# A nanobody against an ArsR-family regulator from Thermovirga

The nanobody covered a patch formed by two helical stretches, the loop between them and a pair of strand residues on an ArsR-family transcriptional regulator from Thermovirga. This surface mixed charged side chains with small or nonpolar ones. Every complex described here was modelled, and every binding outcome is a prediction rather than a measurement.

Target sequence, possibly a single domain: MICYNDNKNYERKVEILKAMAHPVRLAILEKLRAGDMCACVIADMFESDRTTVSKHLAILKKAGLVDDIKEGRNIIYHLKMPCILDVMPCIEKVINQERERKCCSSGSE

Starting nanobody: QVQLQESGGGLVQAGGSLRLSCAASGSISDKDIMGWYRQAPGKQREFVAISYKDYRRSAGSVKGRFTISRDNAKNTVYLQMNSLEPEDTAVYYCNVYKDLPLYWGQGTQVTVSA

Co-folded model of the target and the binder:
Amino acid sequence: MICYNDNKNYERKVEILKAMAHPVRLAILEKLRAGDMCACVIADMFESDRTTVSKHLAILKKAGLVDDIKEGRNIIYHLKMPCILDVMPCIEKVINQERERKCCSSGSE
Amino acid sequence: QVQLQESGGGLVQAGGSLRLSCAASGSISDKDIMGWYRQAPGKQREFVAISYKDYRRSAGSVKGRFTISRDNAKNTVYLQMNSLEPEDTAVYYCNVYKDLPLYWGQGTQVTVSA
């Protein structure tokens, strides 16, 4: 057991990152940046059934990344901390640089 | 790449109405997410409304007063703003999310006088 103050909460940081570490869950988070929406709309965007999307939303909610808000019979999902996605442009640069190197390297030898 | 241009803002008295328009430079389809946000001086940008296919939702603070609509043939999204209050004074931004990235307009000022 490790007892330490919250400034170095690596175990909690990893839990949050693990919740994000799935293609569908990353895409859900990015779409929720555009606005709050119900699971049915999210499922339609992925051409996926409601049950599959609801399982992913539950994982994100358990990690504290999304809230659900009840509006009548609908459950509306909200991205709590949009800043969590600020790393994505940096990740995109890494991906783009890999593609450029592969394209140039494979053709130049 | 999509460029967005908002229009229809201006000065209006409390209780009045405005219709904002947002024209996109590229093709817009039903699967694109389009929406409106607003930012009052000294405040964070706040969600106002979203549209995706037939799905439309307005934020609780403007529910019943503001309605989003879209015309994909004109590559345009609208925000009908009724029963305006001084607290609605803000710069209104439209956005569009295609697969990636999220695109924003330059904003249009709405000022509601008492």
């Amino acid at each position: 057991m490790i007892c330490y103050n919250d400034n170095k909460n690596y175990e909690r940081k990893v839990e949050i990152l693990k919740a994000m570490a799935h293609p569908v869950r990353l895409a859900i988070l990015e779409k929720l940046r555009a606005g709050d929406m119900c699971a049915c709309v999210i499922a339609d965007m992925f051409e996926s059934d409601r049950t599959t999307v609801s399982k992913h939303l539950a994982i994100l909610k358990k990690a504290g990344l999304v809230d659900d808000i009840k509006e009548g019979r609908n459950i509306i999902y909200h991205l709590k901390m949009p800043c969590i996605l600020d790393v994505m442009p940096c990740i995109e640069k890494v991906i783009n640089q890999e593609r450029e190197r592969k394209c140039c390297s494979s053709g130049s030898e | 790449q999509v460029q967005l241009q908002e229009s229809g803002g201006g000065l209006v008295q409390a209780g009045g109405s405005l219709r904002l328009s947002c024209a996109a430079s590229g093709s817009i389809s039903d699967k694109d997410i389009m929406g409106w946000y607003r930012q009052a001086p000294g405040k964070q940008r706040e969600f106002v409304a979203i549209s995706y296919k037939d799905y439309r939702r307005s934020a609780g603070s403007v529910k019943g007063r503001f309605t989003i609509s879209r015309d994909n043939a004109k590559n345009t999204v609208y925000l009908q703003m009724n029963s305006l209050e001084p607290e609605d004074t803000a710069v209104y931004y439209c956005n569009v999310y295609k697969d990636l990235p999220l695109y924003w307009g330059q904003g249009t000022q709405v000022t509601v006088s008492a």

Residues are numbered sequentially along each chain, not by an antibody scheme. At the start, the binder's CDR3 lay against target E30, K31 and A34. CDR2 reached across the target loop (G35 to C38), the helix bearing V41, D44 and M45, and strand residues E71 and I76. Binder I33 in CDR1 and framework residues Y37 and F47 completed the interface. Each variant was built from, and compared with, the best design so far, called the working design.

## The CDR3 edge and the CDR2 face

Y97D/L100S, both in CDR3, improved predicted binding. Binder Y97 had rested against target E30 and K31, whereas D97 formed a salt bridge with K31. Binder L100 had leaned on target E30, and the smaller S100 only grazed E30 and K31. A carboxylate suits a neighbouring lysine, but neither substitution was tested alone, so the credit could not be assigned. This variant became the working design.

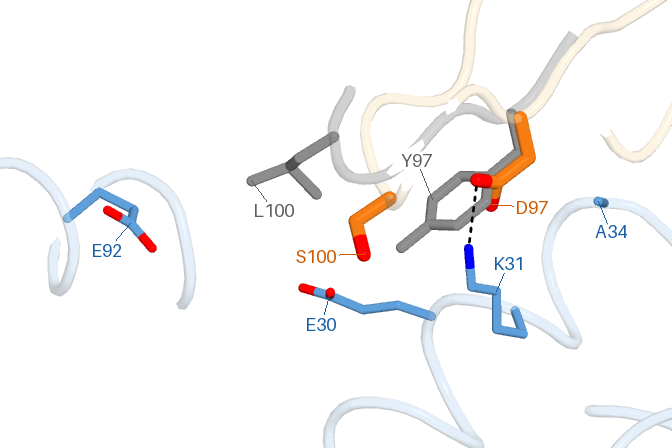
Y97D/L100S near target E30, K31 and A34, with old side chains in gray, new ones in orange and target residues in blue. Throughout, dashed lines are the polar contacts of just the one model drawn; the discussion ignores those that don't recur across predictions.

With Y55H in CDR2, the modelled interaction got weaker. The tyrosine had spanned target M37, C38 and V41, while histidine reached only V41. Binder Y52 also lost its hydrogen bond to target D44. The smaller, more polar ring probably covered this nonpolar patch less well, and Y55 was kept.

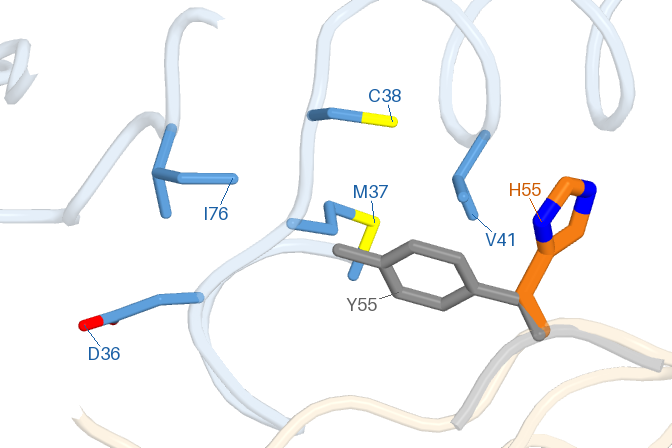
Y55H beside target M37, C38 and V41.

I50V/R57P/S100D sharply reduced predicted binding. Binder I50 had sat against target G35, and R57 had paired with target E71 while lying along I76. The variant could not be placed reliably, so its contacts were unknown. Proline removes a charge and constrains the backbone, and aspartate at 100 could have been repelled by target E30, but any of the substitutions might have been responsible.

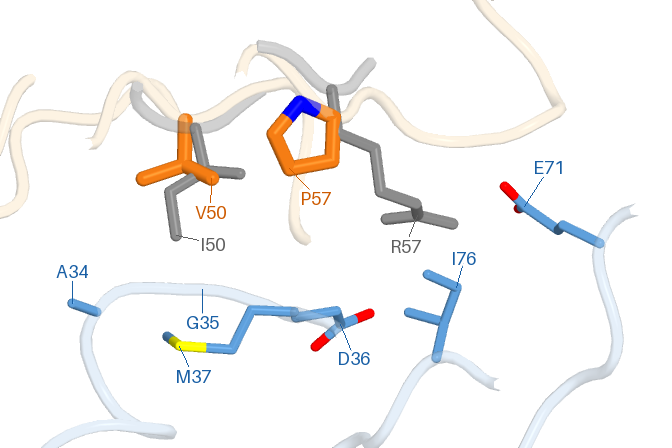
R57P and I50V laid onto the earlier design's pose, near target G35, E71 and I76.

R57Y in CDR2 was predicted to boost binding. The arginine's salt bridge to target E71 gave way to a tyrosine hydrogen bond, and the ring lay against target D36, E71 and I76. Binder framework residue K63 took up a salt bridge with E71, although binder Y55 slipped away from target C38. Tyrosine appeared to offer broader packing while leaving the acid with polar partners. It was carried forward.

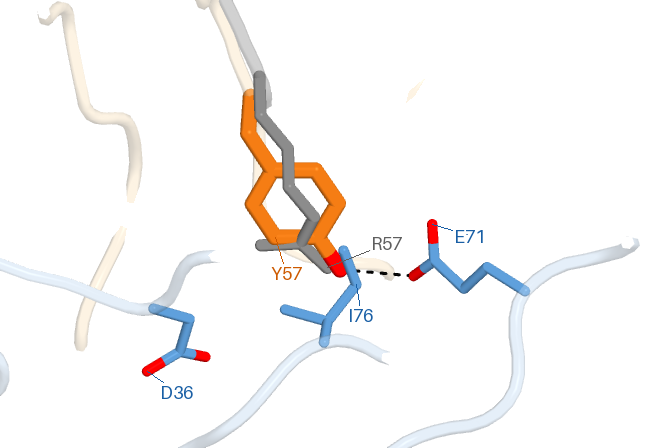
R57Y among target D36, E71 and I76.

Y52L/Y55T weakened the modelled interaction greatly. Binder Y52 had covered target V41, D44 and M45 and hydrogen-bonded to D44, while Y55 had covered M37 and V41. No dependable complex emerged. Removing both rings probably stripped too much surface from this part of CDR2, though their separate effects were not resolved.

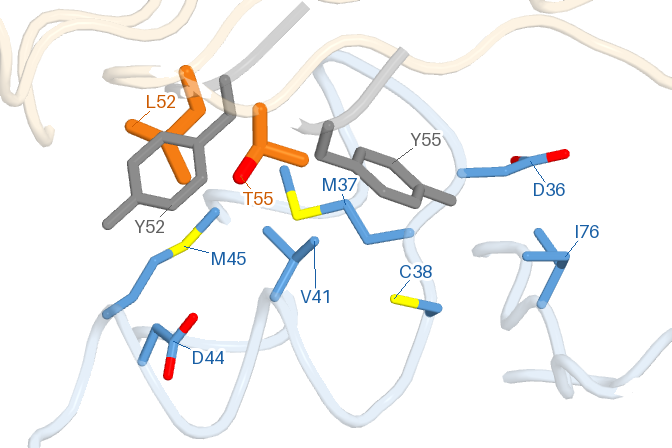
Y52L/Y55T facing target M37, V41, D44 and M45.

## The rim and the target's central loop

S58A left predicted binding essentially unchanged. Neither serine nor alanine at this CDR2 position made lasting contact with the target, consistent with a site that could spare its hydroxyl. The working design retained S58.

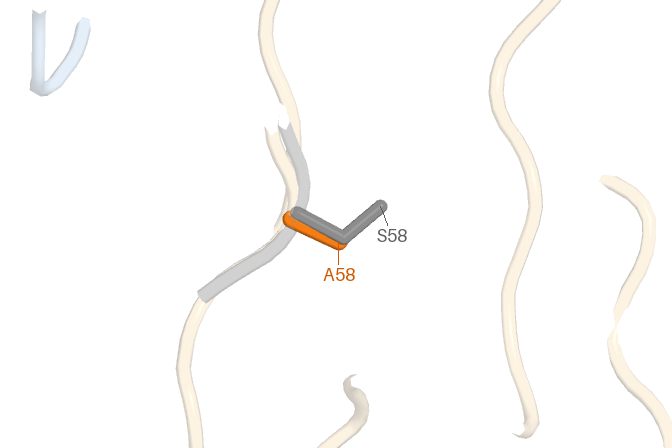
S58A, with no target residue close enough to be drawn.

After D97Y/S100G, predicted binding was about the same. Binder Y97 lay against target K31 in place of the salt bridge, and G100 gave up the serine's faint contact with target K31 and R33. Elsewhere, binder Y55 regained target C38 and binder N95 hydrogen-bonded to the backbone of target A34. These gains may have offset the losses, and the salt bridge did not appear indispensable. D97 and S100 stayed.

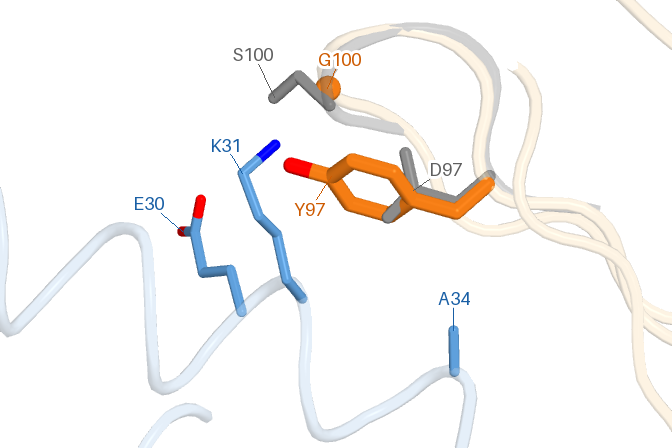
D97Y/S100G near target E30, K31 and A34.

Y55V was predicted to diminish binding severely. The tyrosine had reached target M37 and V41, and with valine the model found no convincing way to seat the binder. Nonpolar character alone seemed insufficient, perhaps because a short, branched side chain could not span the patch.

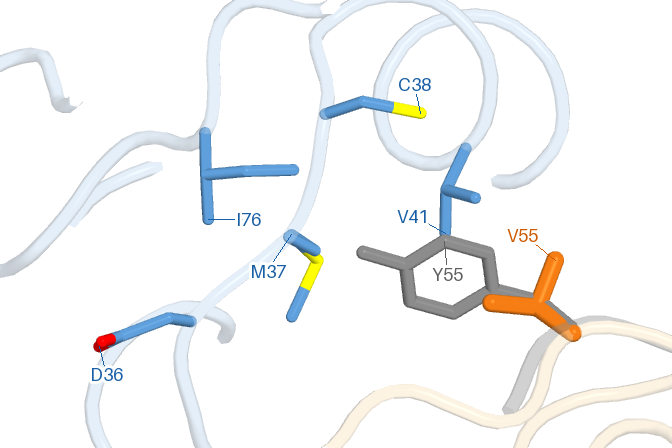
Y55V laid onto the earlier design's pose, beside target M37, C38 and V41.

## The strand patch and the flanking helices

For Y57F/D99Y, the modelled interaction was much weaker. Binder F57 still touched target E71 and I76 but lost the hydrogen bond to E71 and the contact with D36. Position 99 in CDR3 only brushed target K31, before and after. Binder Y37 and N95 gained hydrogen bonds to the target backbone at G35 and A34, and Y55 reached C38, without rescuing the variant. The missing hydroxyl was a plausible cause, though D99Y could have contributed.

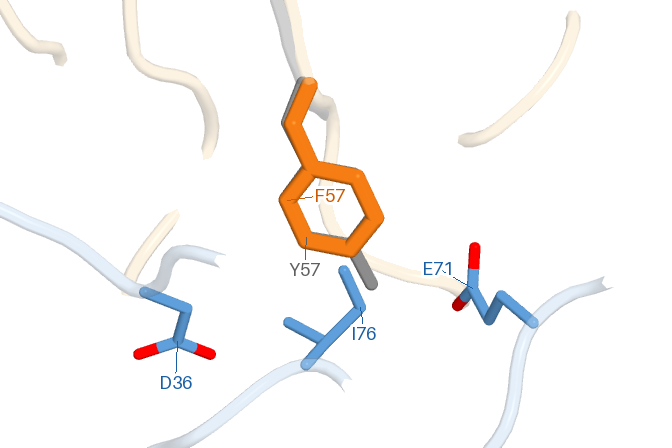
Y57F beside target D36, E71 and I76.

Y57F/D97Y/L102N brought a large reduction in predicted binding. It removed the hydroxyl that bonded to target E71 and the charge that paired with target K31. It also put a polar amide where binder L102 had rested on target R33 and A34. The binder's placement became uncertain, and the loss could not be traced to one substitution.

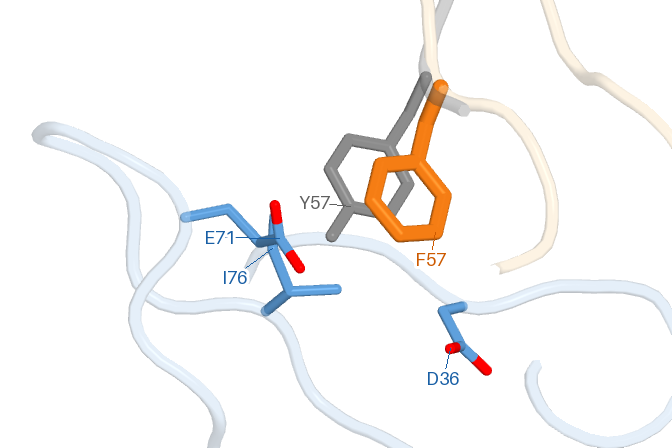
The Y57F substitution of this variant, with target D36, E71 and I76.

Predicted binding also fell steeply with Y57V/D97N, and no trustworthy arrangement was obtained. Valine lacked the ring and hydroxyl that binder Y57 had presented to target D36, E71 and I76, and asparagine could not form a salt bridge with target K31. Since an earlier variant had tolerated losing that bridge, position 57 was the likelier source.

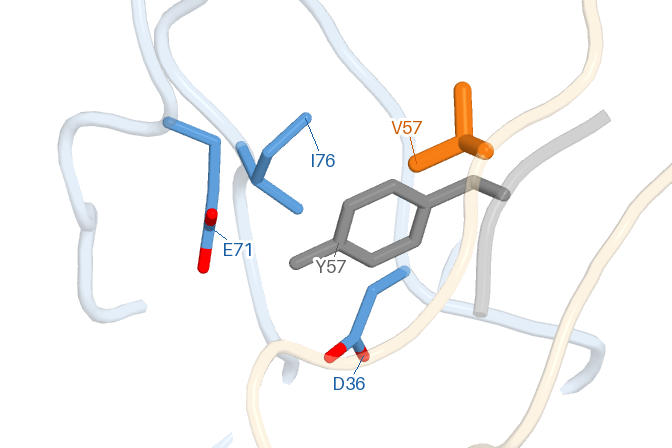
Y57V near target D36, E71 and I76.

Y52F reduced predicted binding. Phenylalanine preserved the contacts with target V41, D44 and M45 but could not hydrogen-bond to D44. Because only the hydroxyl had been removed, this variant gave fairly direct evidence that the polar tip mattered in addition to the ring.

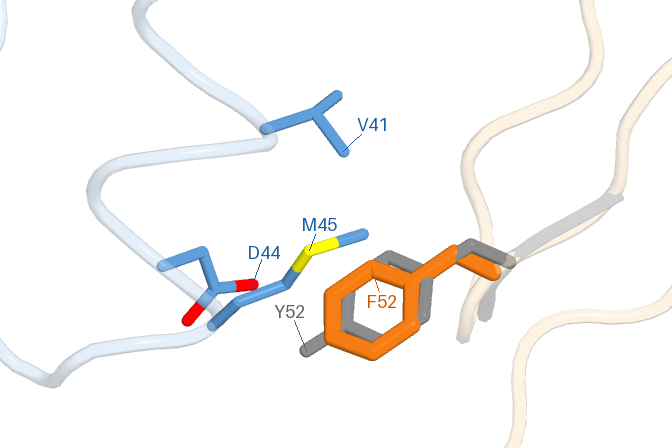
Y52F against target V41, D44 and M45.

L102D in CDR3 made the modelled interaction far weaker. The leucine had lain against target R33 and A34, and the aspartate variant had no well-defined bound position. An acid might seem a good match for the nearby arginine, but the result suggested that this spot needed nonpolar packing, with a charge costly to bury beside the alanine.

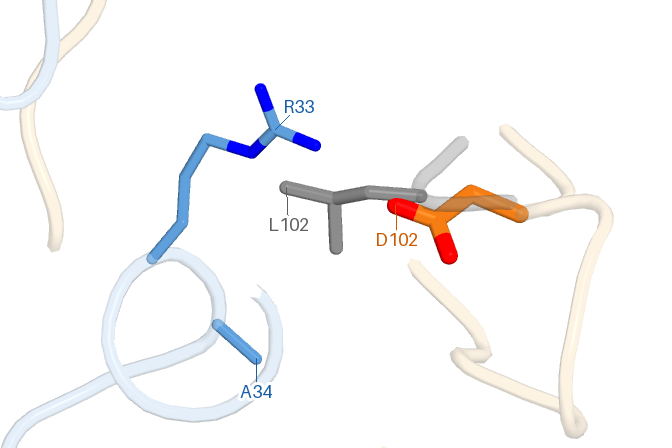
L102D next to target R33 and A34.

Y55S was predicted to diminish binding greatly. Serine offered little to replace the ring that had covered target M37 and V41, and the complex could not be modelled with confidence. Together with the histidine and valine results, this suggested that position 55 needed a large aromatic surface, for which a hydroxyl alone was no substitute.

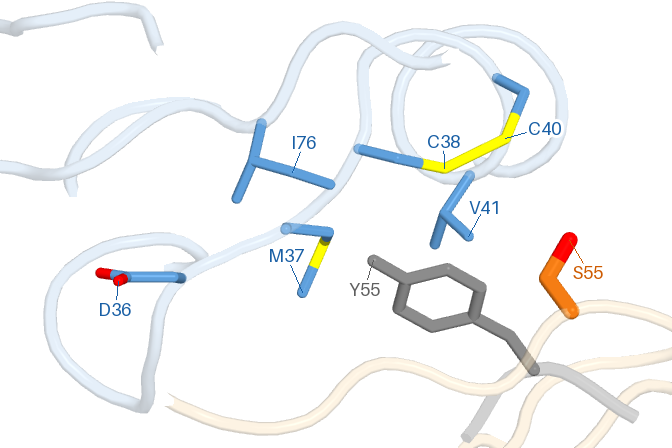
Y55S opposite target M37, C38 and V41.

## The centre of the interface and its surroundings

I33Y/I50K strongly reduced predicted binding. Binder I33 had fitted against target A34 and M45, and binder I50 against target G35. The new contacts could not be read, as the binder had no reliable placement. Alanine and glycine allow a close approach, so a bulky ring or a buried lysine may have disrupted the fit.

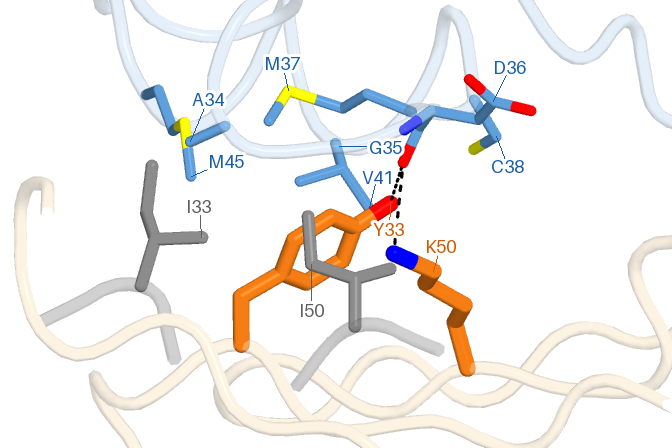
I33Y/I50K around target A34, G35 and M45.

With S58A/N95V/P101S, the modelled interaction got stronger. Binder positions 58 and 101 made no steady target contact in either form, and V95, like the asparagine before it, only skimmed target A34. Elsewhere, binder Y55 recovered target C38, and D97 settled against target K31 while keeping its salt bridge. The substituted residues' own contacts did not explain the gain. S58A alone had made little difference, so a shift in CDR3 shape was one possibility. All three substitutions entered the working design.

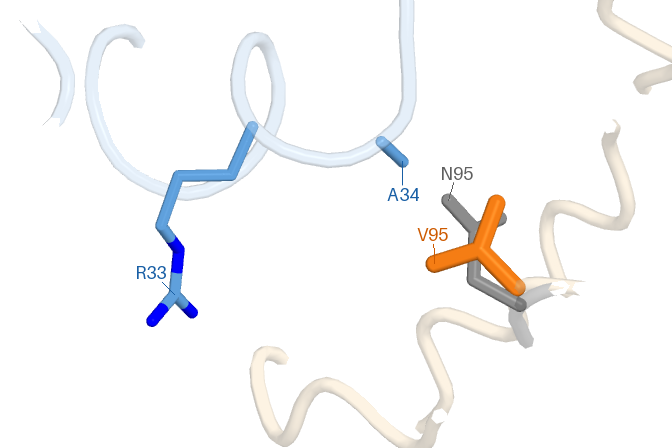
N95V near target R33 and A34.

Y57F/D97V led to much lower predicted binding. Binder F57 again kept target E71 and I76 but lost D36 and the hydrogen bond. Binder V97 made only glancing contact with target K31 and A34, in place of the aspartate's packing and salt bridge. Added contact between binder K53 and target D44 did not compensate. The loss of polar partners at either site could have contributed.

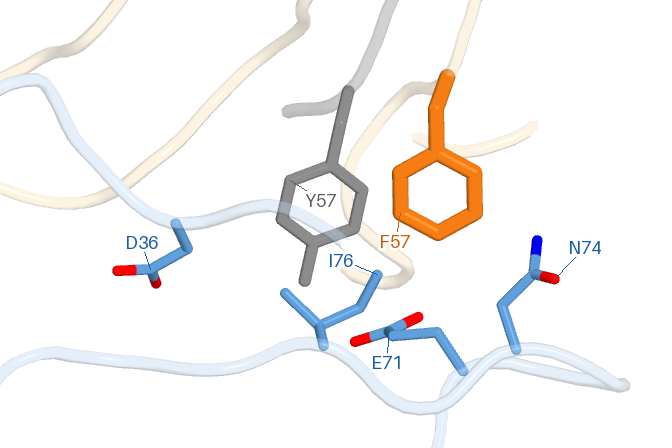
Y57F with target D36, E71, N74 and I76.

Y57R/D97Y, which restored two starting residues, weakened the modelled interaction considerably. Binder R57 paired with target E71 and touched I76, but the D36 contact and binder K63's salt bridge to E71 disappeared. Binder Y97 lay against target E30 and K31 with no salt bridge, and binder I33 gained contact with K31. The result agreed with the earlier preference for tyrosine at 57, although position 97 may have shared in the loss.

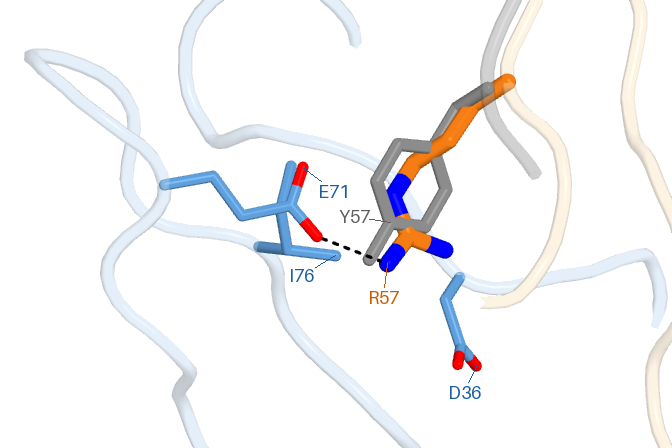
Y57R beside target D36, E71 and I76.

## What the target wants from a binder

The best design carried R57Y/S58A/N95V/Y97D/L100S/P101S. Its predicted binding was greatly improved over the start, and its interface was modelled with confidence.

Final nanobody: QVQLQESGGGLVQAGGSLRLSCAASGSISDKDIMGWYRQAPGKQREFVAISYKDYRYAAGSVKGRFTISRDNAKNTVYLQMNSLEPEDTAVYYCVVDKDSSLYWGQGTQVTVSA

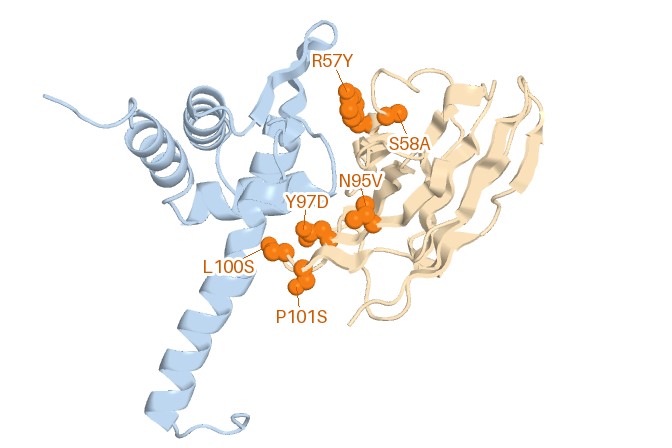
The whole final complex, with the target in pale blue, the binder in pale orange and side chains that differ from the start as orange spheres.

Above all, the predictions favored three tyrosines in the binder's CDR2. Y52 supplied a ring for target V41 and M45 and a hydroxyl for D44, while Y55 covered target M37, C38 and V41. Y57 lay across target D36, E71 and I76 and hydrogen-bonded to E71. Alongside them, binder K53 and K63 paired with target D44 and E71 respectively, though neither lysine was varied.

Near target R33, A34 and G35, the models favored nonpolar packing from binder L102 and, on less direct evidence, I33 and I50. Binder Y37 hydrogen-bonded to the target backbone at R33 and G35, and F47 rested against G35 and D36. The CDR3 edge seemed more permissive. Binder D97 paired with target K31 and the backbone of S100 bonded to target R33, but tyrosine and glycine together had been tolerated at those positions.

The predictions argued against smaller side chains at binder position 55, loss of the hydroxyl at 52 and an acid at 102. They also disfavored every variant that replaced Y57, and the pairing of bulk at 33 with charge at 50, although those changes were only tested in combination.